Designing a minibinder against a surface-adhesin E family protein

This site posed a problem of mixed chemistry. Its strands exposed hydrophobic side chains beside an acidic glutamate, and the surrounding loops carried charges of both signs. A binder had to cover the nonpolar surface without stranding polar groups away from water or a partner. The target was a surface-adhesin E family protein from Methylopumilus, possibly a single domain of it.

Target sequence: MKKLLLITILLGLSVQSYADWTLVDKDNNNQYFVDLSAIKKEGKTIKVPAYINHNKMTKDAPYLSEGLMMEFDCKHNQLRIVFIAPYKKHDLEGEPDDSMRIDDAKWMKSGNKGLGAMFNKACKV

Starting binder, 67 residues: MKRTARIRIVYNLEEGKVEIYLDDDLIFEVPLDISRKMARYLAAFLKRMLKTIGEDIEVEIVEEVVE

The two are predicted to dock like this:
């Protein structure tokens, strides 16, 4: 079992627990994971820790993984990101190259692939 | 058939924000103190998500400065 120092940065707390990652989707270059054990209900939405592995870097995204805090509105089939931290290594290993909290991102309609697969799994659709 | 979209990274100096639009829709609004590297990364992230949903979509990323 390989559990890394993931939660401290994403949650902004020093309380550490091991993440329990579930693979919810993959394509030729990406694998999408959520931690269903760490879902937090916040009024009418939920916040869900997630991350994405990439098989290769690109010029504008020279990273092999990124940590995410997702926010899902399960009733209205909408999602947004509220935190993102890109890493030079897979599986959020090492130090993030940067990190950012994103306040009030526009809600986007969920789909069935990628971030939408995270939504479907977390909202039990 | 083939759709096009433009992701606009707008460095809004007047309001002190970086605004990332999909066409005319504001998607991300973050403080201006982020790096341009991070702003371009957010745009690239949005582009990847769009290609996952709509495979026949061409996405152009452009940068603008507004005072």
């Amino acid at each position: 079992m390989k559990k890394l120092l993931l939660i401290t940065i994403l949650l902004g707390l020093s309380v550490q627990s091991y993440a329990d990652w579930t693979l919810v989707d993959k394509d030729n270059n990406n694998q999408y994971f959520v931690d269903l054990s760490a879902i937090k209900k916040e009024g009418k939405t939920i916040k869900v820790p997630a991350y994405i592995n990439h098989n290769k870097m690109t010029k504008d995204a020279p990273y092999l993984s990124e940590g995410l805090m997702m926010e899902f509105d399960c009733k209205h089939n909408q999602l947004r990101i509220v935190f993102i931290a890109p890493y030079k290594k897979h599986d959020l290993e090492g130090e993030p190259d940067d990190s950012m909290r994103i306040d009030d991102a526009k809600w986007m309609k969920s789909g069935n692939k990628g971030l939408g697969a995270m939504f479907n799994k977390a909202c039990k659709v | 058939m083939k759709r096009t979209a433009r992701i606009r990274i707008v460095y809004n100096l007047e309001e002190g924000k970086v605004e990332i639009y999909l066409d005319d829709d504001l998607i991300f609004e973050v403080p201006l103190d982020i790096s341009r590297k991070m702003a371009r990364y957010l745009a690239a992230f949005l582009k990847r998500m769009l290609k996952t949903i709509g495979e026949d979509i061409e996405v152009e990323i452009v940068e603008e400065v507004v005072e």

All structures and binding effects described here were predictions from computer-built interfaces, and none was measured.

The binder met the target mainly through its third strand and first helix. On the strand, I27 formed a backbone hydrogen bond with target K106, and F28 lay against target I81, I102 and A105. On the helix, Y41 and F45 covered the surface around target I84, while K37 and R48 formed salt bridges with target D97 and E66, respectively. Each step mutated the binder in the incumbent, the best design so far, and was judged against it.

Step 1. The mutations F28->Y, Y41->R and L42->Y were expected to reduce affinity greatly. No reliable bound structure emerged, so the new contacts were unknown. The changes put polar groups where F28 had covered target I102 and L42 had touched target M100, and removed the Y41 ring from target Y63, I84 and P86. Any of them could have been responsible.

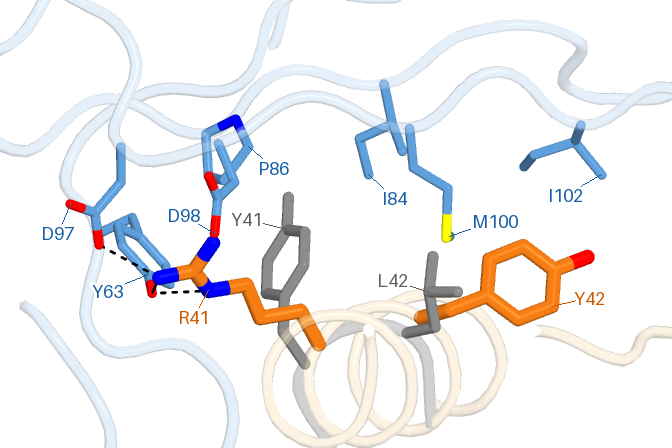
Y41->R and L42->Y near target Y63, I84, P86 and M100, with old side chains in gray, new ones in orange and target residues in blue. The close-ups each come from a single predicted structure, whose polar contacts are dashed; the text follows the consensus of the predictions, so the two can differ.

Step 2. With L42->H alone, predicted affinity was far lower. Again the binder could not be placed with confidence. Leucine had rested on target M100, and a polar imidazole was probably a poor match for these hydrophobic surroundings.

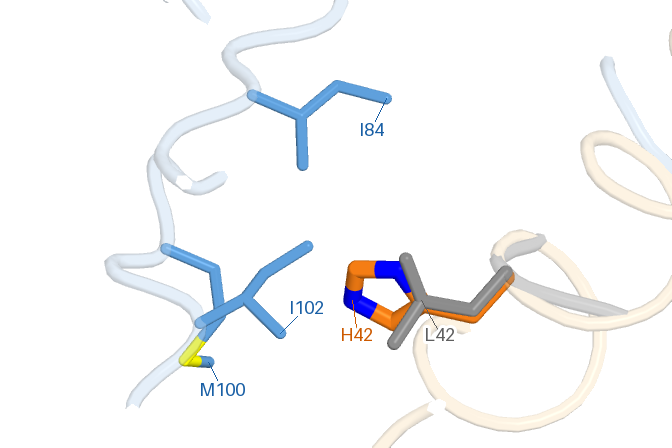
L42->H near target I84, M100 and I102.

Step 3. The variant with I27->D, Y41->F and L42->I was expected to be a much weaker binder. D27 on the binder lost the backbone hydrogen bond to target K106. F41 still covered target Y63, I84 and P86, but had no hydroxyl to offer target E66, while I42 kept touching target M100. The lost hydrogen bonds were plausible causes, though neither was tested separately.

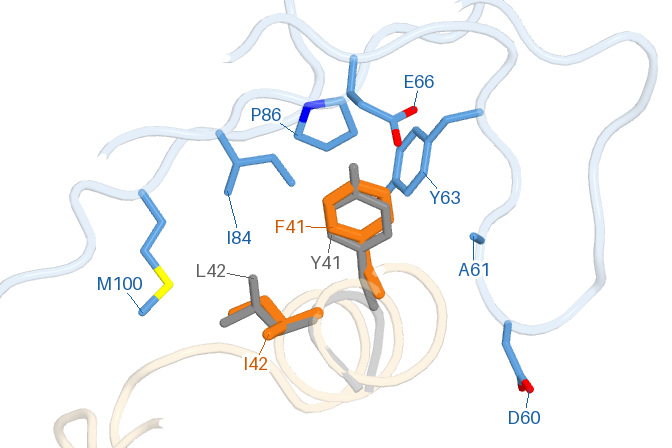
Y41->F and L42->I near target Y63, E66, I84, P86 and M100.

Step 4. After E29->M, I34->N and R48->A, the modelled interface deteriorated sharply. Alanine gave up both the salt bridge to target E66 and the packing on target H54. N34 set a polar amide against target M100, and M29, on the strand, found no lasting partner. The cost could not be divided among them.

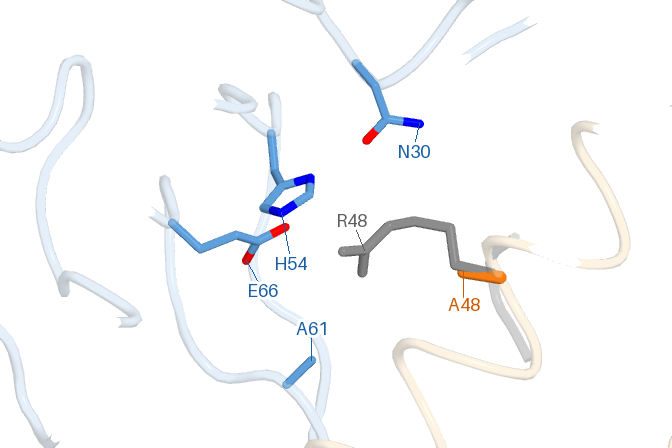
R48->A near target N30, H54, A61 and E66.

Step 5. K37->L was expected to reduce affinity. Lysine had paired with target D97 while sitting close to the like charge of target K88. Leucine gave up both and leaned on target P62. The salt bridge was apparently worth more than the new packing and the relief of repulsion.

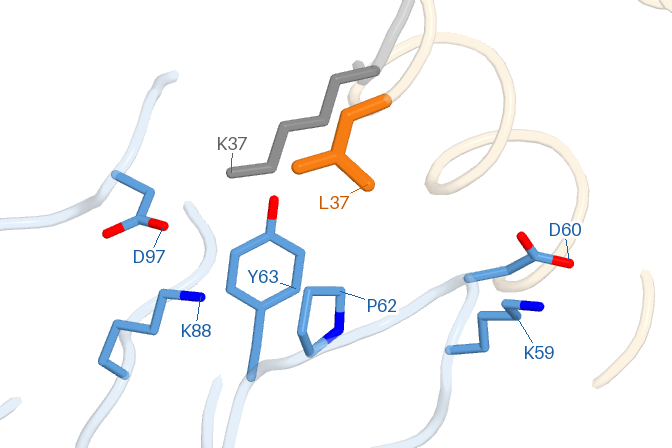
K37->L near target P62, K88 and D97.

Step 6. Predicted affinity was lower with R40->E. This helix arginine had only grazed target D60, and glutamate made no persistent contact. The contacts explained little, although longer-range repulsion from the target's acidic loop may have contributed.

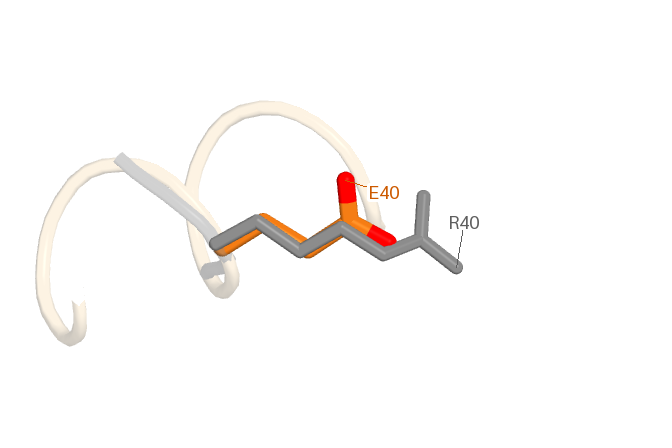
R40->E, with no target residue close enough to be drawn.

Step 7. Combining D25->N, L26->F and F45->L gave what was expected to be a far weaker binder. The complex was too uncertain to interpret. The strand residues D25 and L26 had been marginal neighbors of target K106, whereas F45 had covered target L68, I81, I84 and L115, but that alone did not identify the cause.

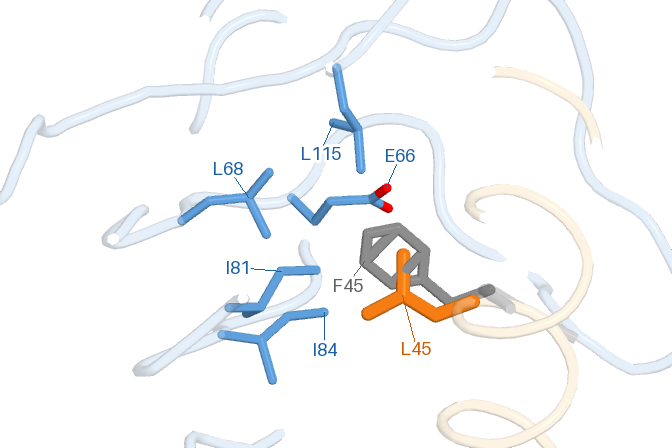
F45->L near target L68, I81, I84 and L115.

Step 8. The modelled interface deteriorated greatly with D25->R, K37->N and F45->R. R45 formed a salt bridge with target E66 but left target L68 and L115, and the Y41 hydrogen bond moved from target E66 to D97. N37 lost its salt bridge, and R25 merely brushed target W107. The new ion pair evidently did not offset the other changes, which included placing a charge in a hydrophobic patch.

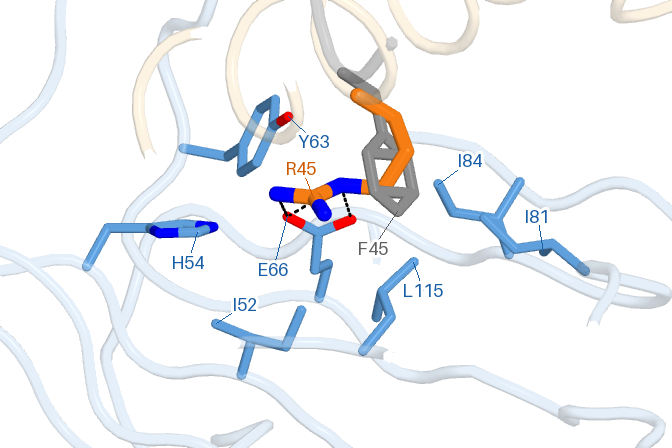
F45->R near target E66, I81, I84 and L115.

Step 9. I34->V was expected to enhance affinity, and this design became the incumbent. The smaller loop residue still packed on target M100. Elsewhere, binder I53 reached target K109 and R48 left target H54. A slight resettling of the binder was possible, but the contacts gave no clear reason for the gain.

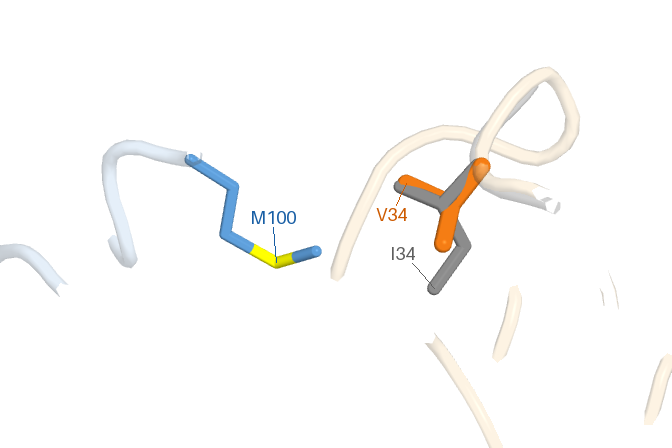
I34->V beside target M100.

Step 10. With I27->M, R40->E and R48->Y, predicted affinity was essentially unchanged, and the incumbent stayed. M27 kept the backbone bond to target K106 and added packing on target M108. Y48 exchanged the salt bridge for packing on target N30, Y32, I52 and H54, with a hydrogen bond to Y32. Since R40->E alone had been unfavorable, these gains may have balanced its cost.

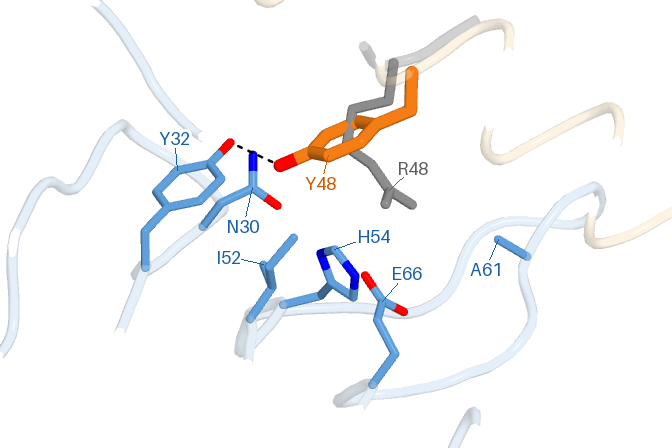
R48->Y near target N30, Y32, I52, H54 and E66.

Step 11. F28->Y, T52->S and I53->V left the modelled interface about as good as before, and were not retained. Y28 kept phenylalanine's contacts with target I81, I102 and A105, while the smaller helix residues lay loosely along the target loop around K113. Tyrosine could therefore be accommodated at 28, at least in this combination.

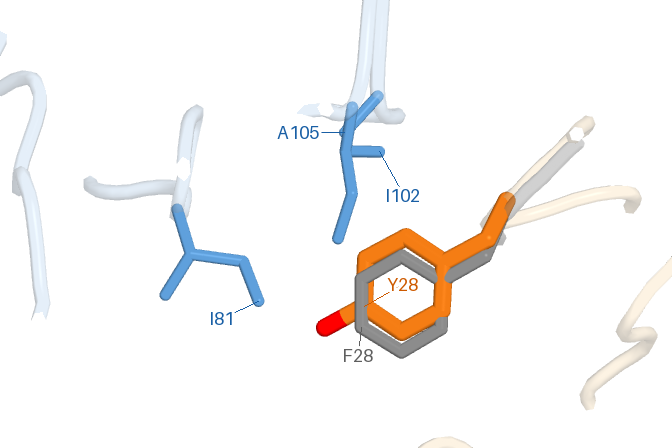
F28->Y near target I81, I102 and A105.

Step 12. The I27->R variant was expected to be a weaker binder. Arginine preserved the contacts with target K106 and added a hydrogen bond to the backbone of target W107, while binder I53 lost target K109. Bringing a positive charge beside a lysine may have cost more than the new bond returned.

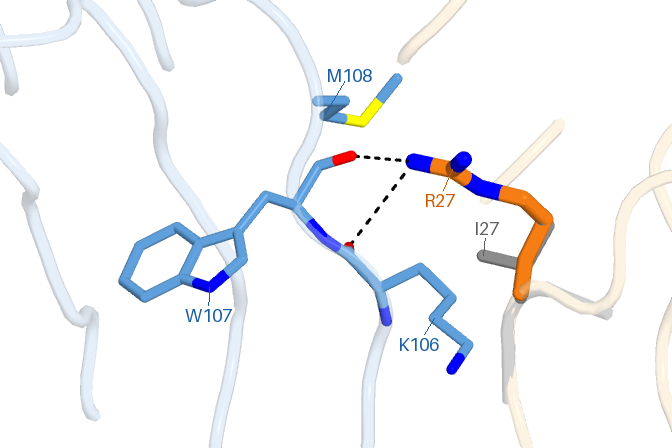
I27->R near target K106, W107 and M108.

Step 13. T52->V lowered predicted affinity. Valine, similar in shape to threonine but lacking its hydroxyl, packed more firmly on target K113. However, binder I27 lost its packing on target K106, and F28 left target I81 and A105. Closer contact along the helix seemed to come at the strand's expense.

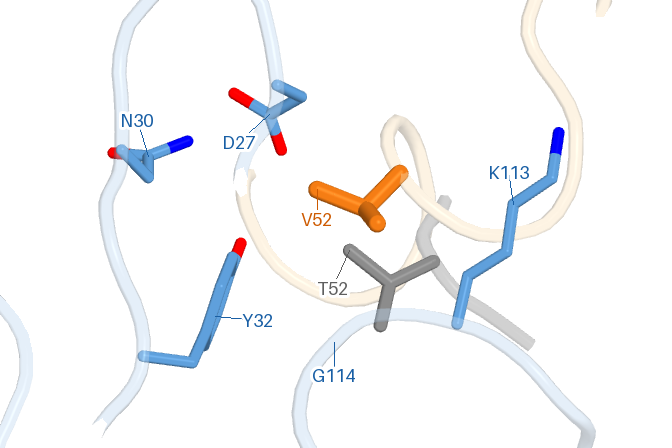
T52->V near target Y32, K113 and G114.

Step 14. Together, K37->E, M38->I and R40->N were expected to reduce affinity severely. E37 could not pair with the acidic target D97, I38 no longer reached target P86, and N40 remained peripheral. Binder I27 also lost its backbone bond to target K106, and V34 slipped off target M100, suggesting a disturbance well beyond the mutated helix.

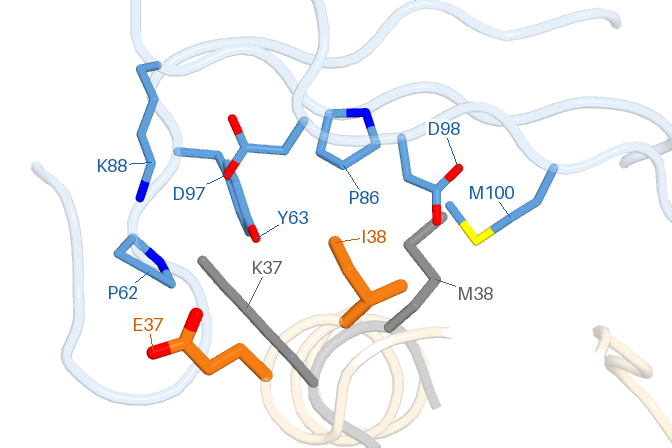
M38->I and K37->E near target P86, K88, D97, D98 and M100.

Step 15. With V30->L, M49->Q and I53->E, the modelled interface improved, and all three mutations entered the incumbent. On the helix, Q49 hydrogen-bonded to the backbone of target K113 and L115 while still packing on L115, and E53 bonded to the backbone of target G111 and N112. On the strand, L30 touched target M100 and I102 only lightly, and E29 gained a salt bridge with target K106. Satisfying the loop's exposed backbone was a likely benefit, though no mutation could be credited alone.

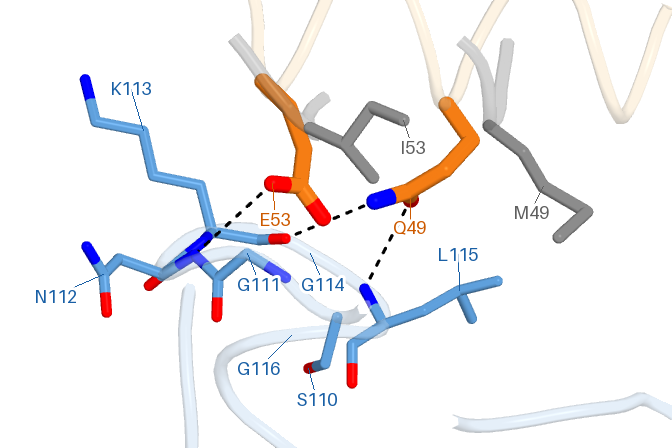
I53->E and M49->Q near target G111, N112, K113 and L115.

Step 16. Predicted affinity was much lower after V34->F, T52->E and E53->D. Aspartate, a methylene shorter than glutamate, lost the backbone bonds to target G111 and N112. Binder E52 hydrogen-bonded to target N30 but approached the like charge of target D27, while F34 stayed on target M100. Lost reach and repulsion were both plausible contributors.

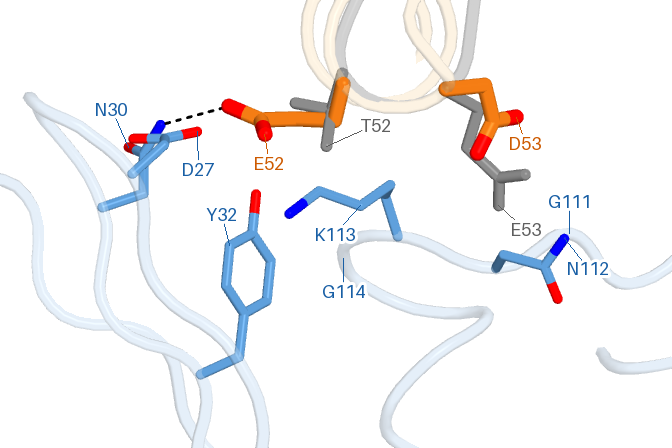
T52->E and E53->D near target D27, N30, G111, N112 and K113.

Step 17. F45->V was expected to leave affinity about the same, and was not adopted. Valine surrendered most of the ring's broad contact, only skimming target E66, I81 and I84. Meanwhile, binder L42 gained packing on target M100 and I102, which perhaps compensated. A residue's extensive contacts did not make it indispensable.

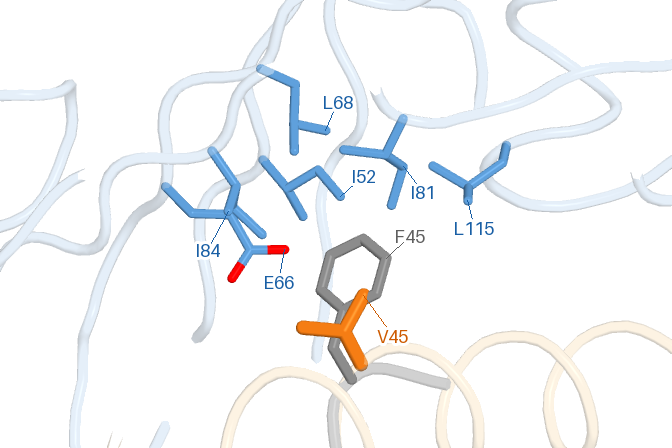
F45->V near target I52, E66, L68, I81, I84 and L115.

Step 18. The design carrying L26->F, F45->L and E53->K was expected to be a far weaker binder. K53 lost the backbone bonds to the target loop, F26 drew away from target K106, and binder E29 lost its salt bridge. L45 packed only on target I81, but since valine had been tolerated there, reduced size alone was an unlikely explanation.

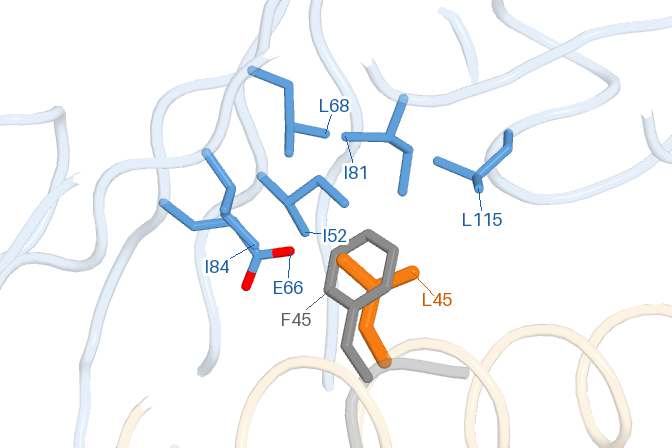
F45->L near target I52, L68, I81, I84 and L115.

The best design overall came from step 15 and carried V30->L, I34->V, M49->Q and I53->E. Its interface was modelled with confidence, and its predicted affinity was higher than that of the starting binder.

Final sequence: MKRTARIRIVYNLEEGKVEIYLDDDLIFELPLDVSRKMARYLAAFLKRQLKTEGEDIEVEIVEEVVE

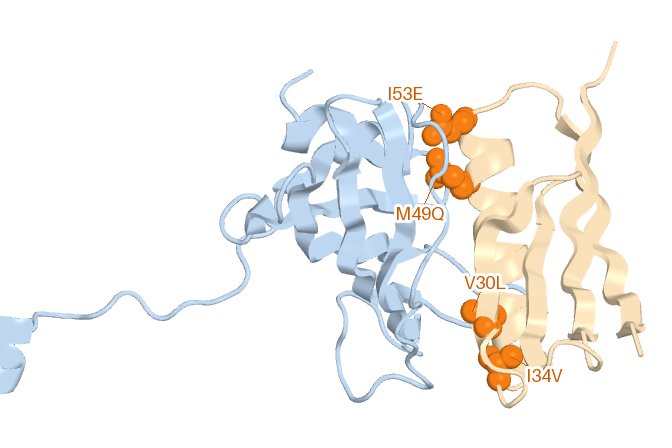
The final complex, with the target in pale blue, the binder in pale orange and the side chains that differ from the start as orange spheres.

For this target, the predictions favored a hydrophobic center with well-matched polar edges. The center used binder V34 and M38 against target M100, a nonpolar residue at 42, and Y41 both covering target I84 and bonding to E66. Position 45 accepted phenylalanine or valine. The strand favored an uncharged residue at 27, keeping its backbone bond to target K106, beside an aromatic ring at 28. At the edges, the predictions favored K37 opposite target D97, arginine or possibly tyrosine at 48, and Q49 and E53 reaching the backbone of the target loop from G111 to L115.

Single mutations argued against histidine at 42, leucine at 37, glutamate at 40, arginine at 27 and valine at 52. Combined mutations suggested, less firmly, avoiding a charge at 45, an acid at 52, and shortening or reversing the charge of E53.